# Substitutions in a minibinder against a Runella DUF3850 protein

The target was a DUF3850 domain-containing protein from Runella.

Target sequence: MTHILKTEPLYFWAIWNRNKLFEARKDDRNFQVGDTLHLVEYSSVLQSYSKFYITAEISFKLEGERFGIKKGFCILSLKNLQNHEHTEREVSAIPQNRGIETL

Starting minibinder: QLRLSAEQRQRFSEGFVDRVDRISEMEDAEEVEEEFAEFLEEVDVDEEDARKLFKGFAKFLKEAGLVDDDELFDVDEDELFEGVKRRLEERRRQ

The predicted pose of the binder on its target:
Amino acid sequence: MTHILKTEPLYFWAIWNRNKLFEARKDDRNFQVGDTLHLVEYSSVLQSYSKFYITAEISFKLEGERFGIKKGFCILSLKNLQNHEHTEREVSAIPQNRGIETL
Amino acid sequence: QLRLSAEQRQRFSEGFVDRVDRISEMEDAEEVEEEFAEFLEEVDVDEEDARKLFKGFAKFLKEAGLVDDDELFDVDEDELFEGVKRRLEERRRQ
Repeated sequence: MTHILKTEPLYFWAIWNRNKLFEARKDDRNFQVGDTLHLVEYSSVLQSYSKFYITAEISFKLEGERFGIKKGFCILSLKNLQNHEHTEREVSAIPQNRGIETL
Repeated sequence: QLRLSAEQRQRFSEGFVDRVDRISEMEDAEEVEEEFAEFLEEVDVDEEDARKLFKGFAKFLKEAGLVDDDELFDVDEDELFEGVKRRLEERRRQ
């Protein structure tokens, strides 16, 4: 399964540079190990997407209610990360209103 | 709404990422005002868009838990932006 997730610039570039290798998300899509994430850079300040996105595979899922993680949230470990750039036309095709707030 | 050029959007994104942590750790309003003025000068926007960007950035910092409201804001957000605006005007006169 592939999930398209809005990712704020602060966290997006941390993943792009491999300083952050996880996502903390509301588990509203029943994320599973082996699923693919498309992390799209989205600025809530600008209310717009950039041309950049990251693909990754979920390698581990930590369910909420443990270790101070909020109920209904999960932590997703990422592997096989690849950095990508769209053309401006491809950016206009990115689905809206899909993401949970990123940490 | 914000009507930024592609170049302005890129400059905002770069400056935002560069500055979020630094601004979140600042201890007084004058430091925040100067940093925001420098940032908005780099983005090169008019006053109306500068105000919208400032408010969005401040909202992001608060909602992300990156700033403690009590540390910067014995002065309300509108007063803080007026300080940003004066500093931005000074920079543009040079």

All structures and binding outcomes here were computed, not measured.

## F12L/D18E/R19L/K85E

Predicted affinity with F12L/D18E/R19L/K85E declined from that of the starting design, the first baseline. Binder F12, in helix 1, had rested against target V45 and L46, while the other three positions had no stable contact. The mutant could not be placed reliably; leucine may have covered that hydrophobic pair less well.

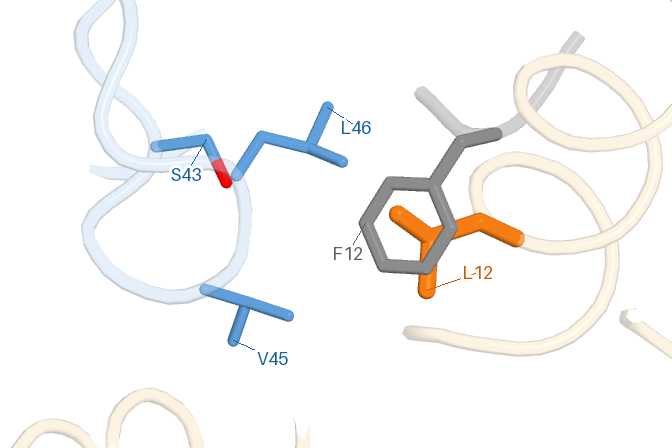
F12L beside target S43, V45 and L46, with the old side chain gray, the new one orange and target residues blue. Dashes in these pictures mark polar contacts in a single prediction; a bond that most other predictions lack is treated as absent in the text.

## Q1M/R9Y/F12I

Modelled binding after Q1M/R9Y/F12I was worse than the baseline's. Binder R9 had lain against target L46 and hydrogen-bonded to target S48, so two interface side chains changed together. No dependable complex emerged to show which mattered.

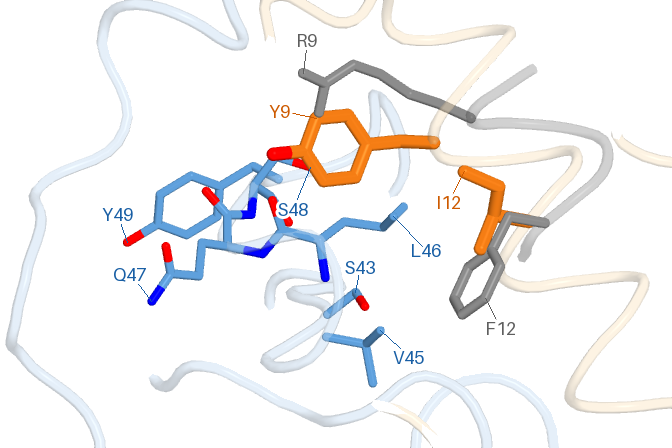
R9Y and F12I overlaid on the earlier pose, near target V45, L46 and S48.

## S13R

S13R was expected to improve binding greatly, and this mutant became the baseline. The serine in helix 1 had hydrogen-bonded to target E41; arginine instead lay against target S50, and binder V17 lost contact with target W13. A long, positive side chain plausibly suited the neighbourhood of an acidic residue, although these contacts alone did not explain so large a gain.

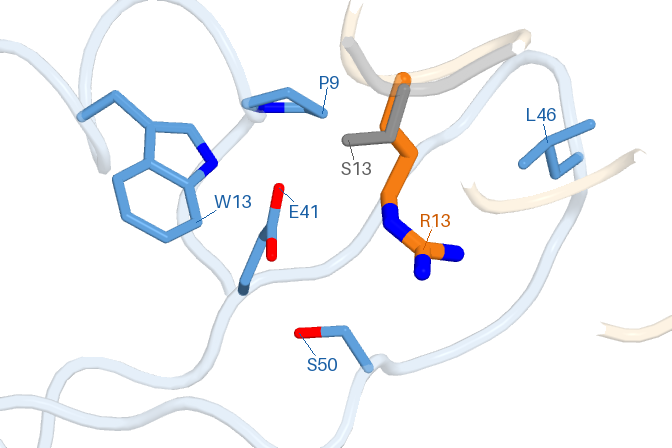
S13R among target W13, E41, L46 and S50.

## D21N/F39Y/F57M

Computed affinity rose sharply with D21N/F39Y/F57M, and all three were carried forward. Binder N21 grazed target L10, binder M57 brushed target V45 as the phenylalanine had, and binder Y39 had no stable contact. The clearer change was at binder R13, which gained a salt bridge to target E41, packing against target L46 and a hydrogen bond to the target S48 backbone. The benefit may therefore have been indirect, and no single substitution could be credited.

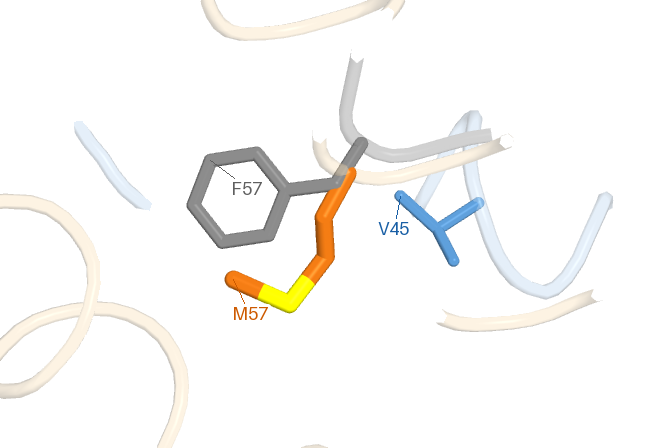
F57M beside target V45.

## Q1N/F12I/F16L/G56L

Predicted binding after Q1N/F12I/F16L/G56L was far worse than the baseline's, with no reliable placement. The binder lost the rings covering target P9, V45 and L46, while its G56, in helix 3 beside target V45, acquired a bulky side chain. Lost packing and crowding were both possible causes.

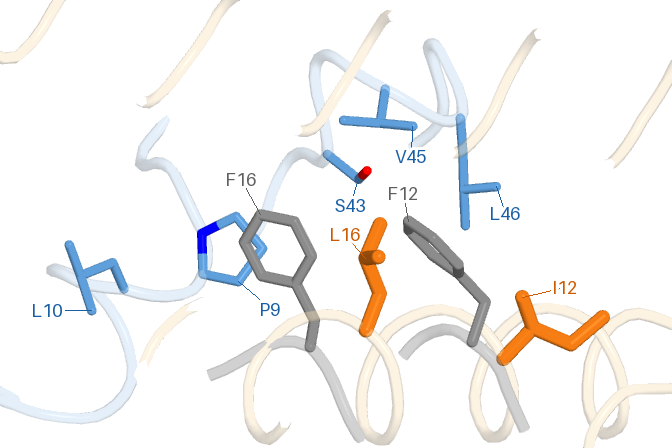
F12I and F16L overlaid on the earlier pose, near target P9, V45 and L46.

## F12L/F16L/V20L

F12L/F16L/V20L was expected to compromise binding. Binder L12 kept target L46 but lost V45, binder L16 only skimmed target P9 and nearby residues, and binder L20 lost the valine's contact with target L10. New hydrogen bonds from binder L2 and R9 apparently did not offset these losses and that of the R13 salt bridge. Shape seemed to matter as well as hydrophobicity.

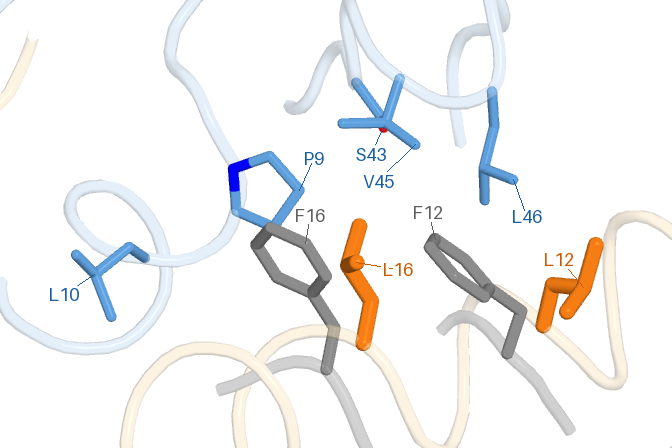
F16L and F12L near target P9, L10, V45 and L46.

## R13Y

Modelled affinity fell steeply with R13Y. The arginine had paired with target E41 and hydrogen-bonded to the target backbone at S48 and Y49. Tyrosine instead leaned on target P9 and S43, hydrogen-bonding to the latter. This single change suggested that a neutral ring could not replace arginine's charge and multiple hydrogen-bond donors.

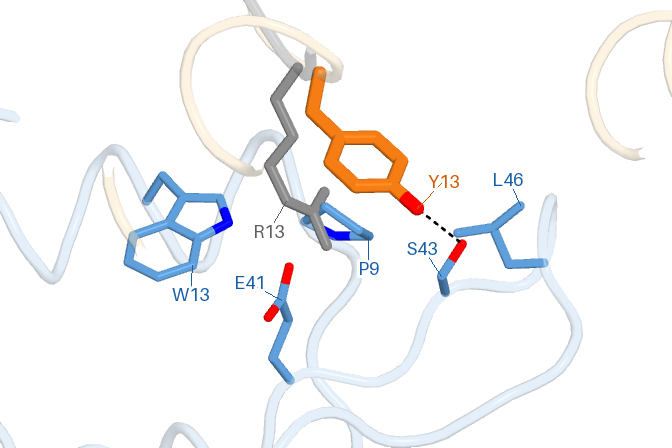
R13Y near target P9, E41 and S43, with the old binder overlaid on the new pose.

## E25R

Predicted binding after E25R was on par with the baseline, and the substitution was not kept. Neither side chain at this helix 1 position engaged the target steadily, which probably made the charge reversal harmless.

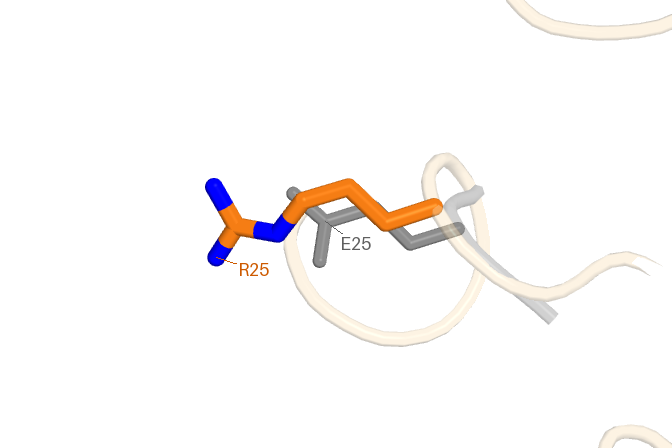
E25R, with no target residue near enough to draw.

## F16L/G56V/F60K

F16L/G56V/F60K was expected to impair binding severely. Binder F60, in helix 3, had rested on target E8 and L10. Lysine might in principle pair with that glutamate, but no credible complex emerged. Removing two rings and enlarging binder G56 could each have contributed.

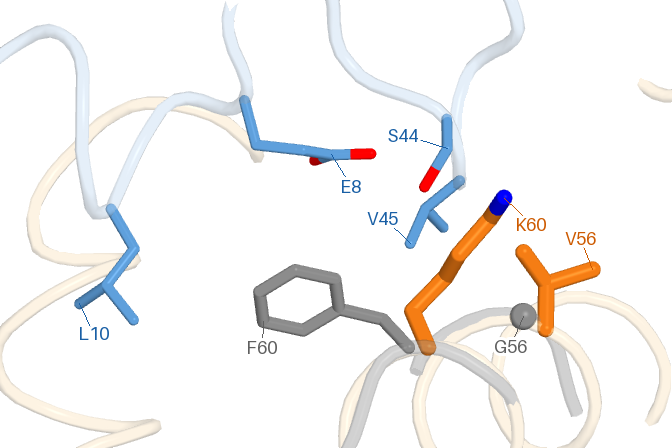
F60K and G56V overlaid on the earlier pose, near target E8, L10 and V45.

## V20I/L53R/G56Y

Computed affinity dropped far below the baseline with V20I/L53R/G56Y. Binder V20 had packed against target L10, and binder L53 and G56 had lightly touched target V45. The mutant's placement was uncertain, but a charge and a large ring may have fitted poorly beside that nonpolar residue.

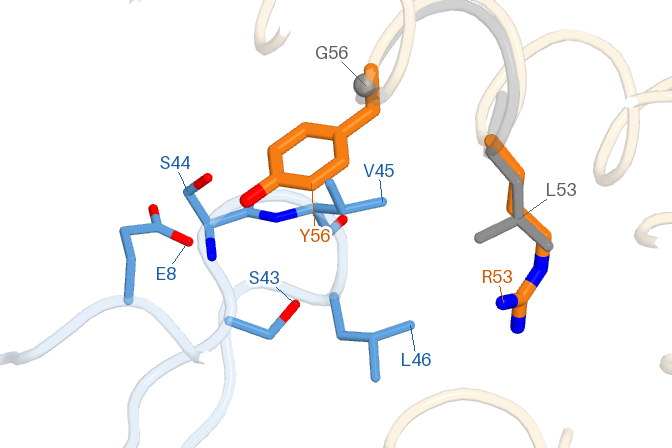
G56Y and L53R overlaid on the earlier pose, near target S44, V45 and L46.

## R13D/N21V/K55D/R87K

Modelled binding after R13D/N21V/K55D/R87K was worse than the baseline's. Binder D13 merely grazed target L46; short and negative, it seemed ill suited to replace target E41's partner. Binder V20 lost target L10, although binder F16 gained target V45 and binder R9 hydrogen-bonded to target S48. The other substituted positions made little or no contact.

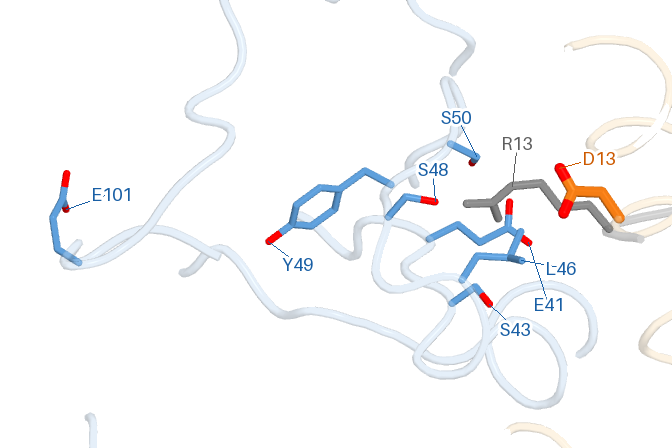
R13D among target E41, L46, S48, Y49 and S50.

## R9Q/F12I/F60M

R9Q/F12I/F60M was predicted to weaken binding greatly and gave no trustworthy complex. In the baseline, binder R9 only brushed target L46, so losing the binder's F12 and F60 rings was the likelier cause.

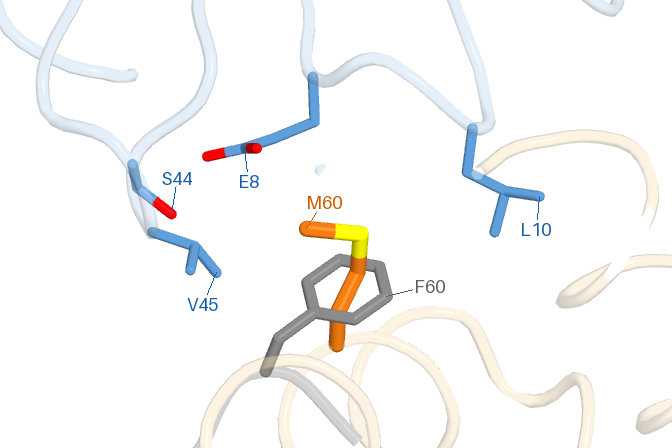
F60M near target E8, L10 and V45.

## L2M/F12D/R13H/A64W

Predicted affinity declined steeply with L2M/F12D/R13H/A64W, and the binding geometry was unresolved. Aspartate put a charge where binder F12 had covered target V45 and L46, while histidine lacked arginine's reach toward target E41. Tryptophan also added bulk near target Y11. Any of these could have hurt.

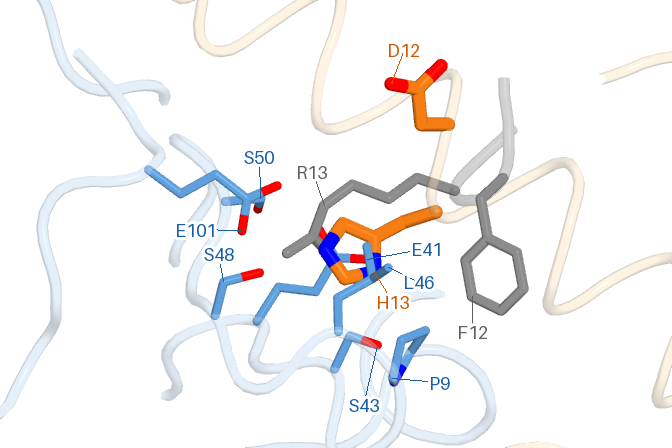
R13H and F12D overlaid on the earlier pose, near target E41, L46 and S48.

## L2I/F12Y/R13S/N21Q

Computed binding after L2I/F12Y/R13S/N21Q was far poorer than the baseline's, without a reliable pose. Restoring serine at binder position 13 removed the group that bridged to target E41. That loss may have been enough, so the hydroxyl added at binder position 12 could not be judged separately.

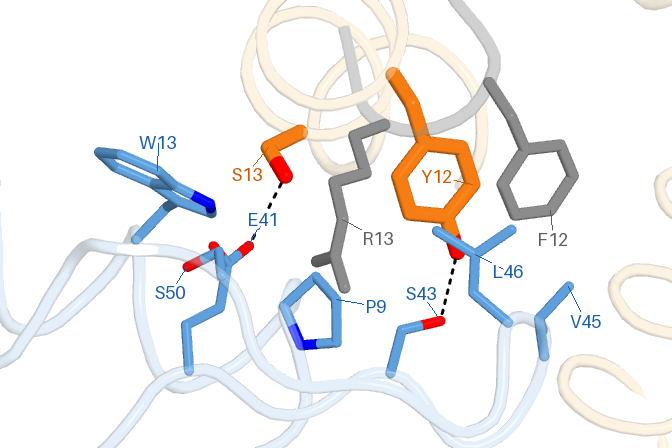
R13S and F12Y near target E41, V45, L46 and S50.

## L2F/V17L/F60Q

L2F/V17L/F60Q was expected to compromise binding severely. All three original residues had provided packing: binder L2 against target L46, binder V17 against target P9 and L10, and binder F60 against target E8 and L10. Polar glutamine may have been a poor replacement for the ring, but the complex was too uncertain to tell.

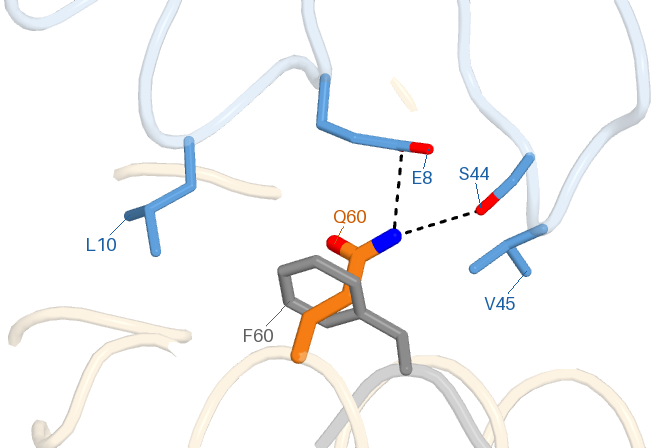
F60Q near target E8, L10 and V45.

## E63D

Modelled affinity with E63D showed no real departure from the baseline, which was retained. The substitution shortened a helix 3 side chain while preserving its charge, and neither version held a target contact.

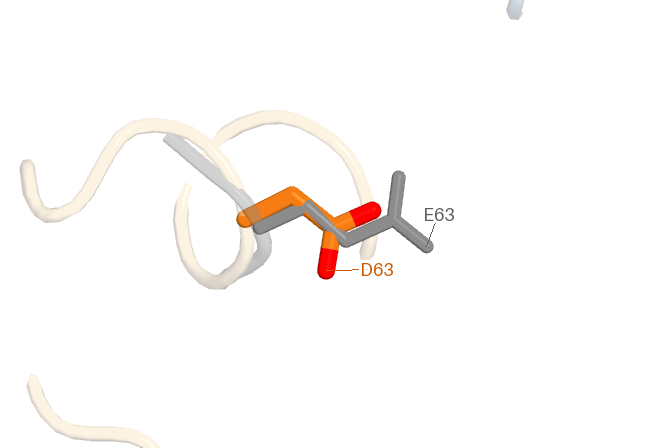
E63D, with no target residue within drawing range.

## F16Y/D49N/E77D/E89R

Predicted binding after F16Y/D49N/E77D/E89R was better than the baseline's, and all four were kept. Binder Y16 preserved the ring's packing on target P9 and also reached target V45. The other three positions had no stable contact, making tyrosine the plausible contributor, though it was never tested alone.

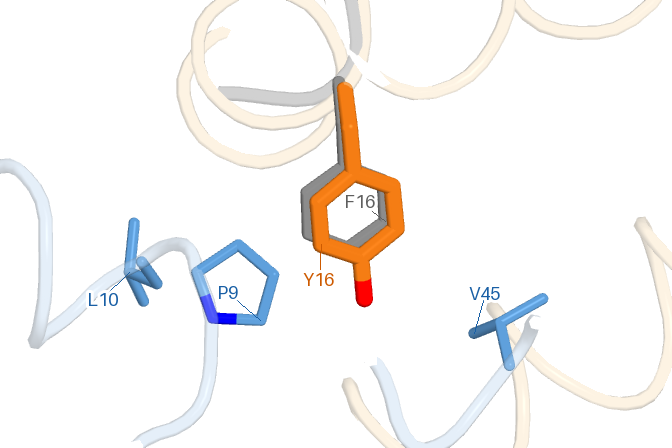
F16Y beside target P9, L10 and V45.

## L2R/L4F/F12A/N21Y

L2R/L4F/F12A/N21Y was expected to weaken binding relative to the new baseline. Binder loop positions 2 and 4 let go of target L46, and binder A12 kept that contact but lost target V45. The pose shifted: despite some new contacts, binder R13 lost target L46 and its bond to the S48 backbone, and binder Y16 left target P9. Thinner hydrophobic cover around target L46 may have let the binder slide.

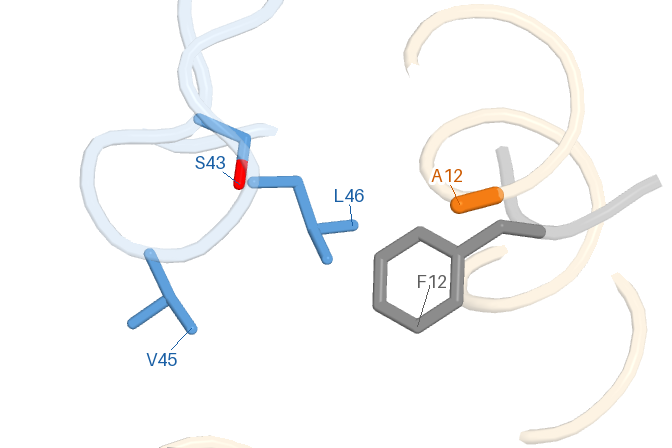
F12A beside target S43, V45 and L46.

## What the predictions favored

The best design carried S13R/F16Y/D21N/F39Y/D49N/F57M/E77D/E89R and was predicted to bind far better than the starting one, with a confidently modelled interface.

Final sequence: QLRLSAEQRQRFREGYVDRVNRISEMEDAEEVEEEFAEYLEEVDVDEENARKLFKGMAKFLKEAGLVDDDELFDVDDDELFEGVKRRLRERRRQ

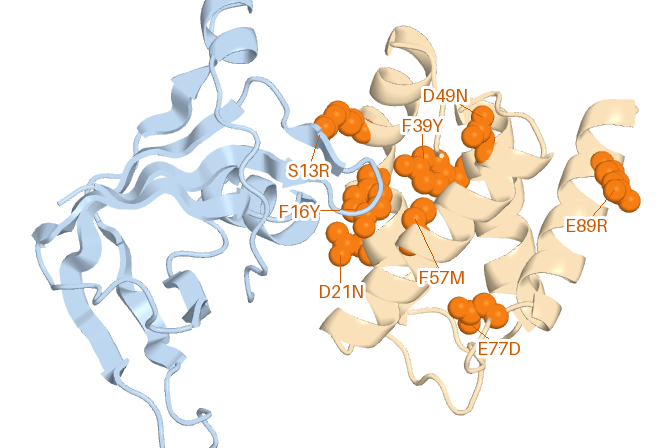
The final complex, with the target pale blue, the binder pale orange and side chains that differ from the start as orange spheres.

The predictions most clearly favored arginine at binder position 13, where it could pair with target E41 and hydrogen-bond to the target backbone at S48 and Y49. Around it they favored aromatic packing: binder F12 on target V45 and L46, binder Y16 on target P9 and V45, and binder F60 on target E8, L10 and Y11. Aliphatic side chains completed the surface, with binder L2 on target L46 and binder V17 and V20 around target L10.

The changes to avoid in the binder were replacing R13, F12 or F60, putting leucine at position 16, and enlarging G56. Every mutant with one of these lost predicted affinity, although only position 13 was tested in isolation. The single substitutions at binder positions 25 and 63, outside the interface, made no appreciable predicted difference.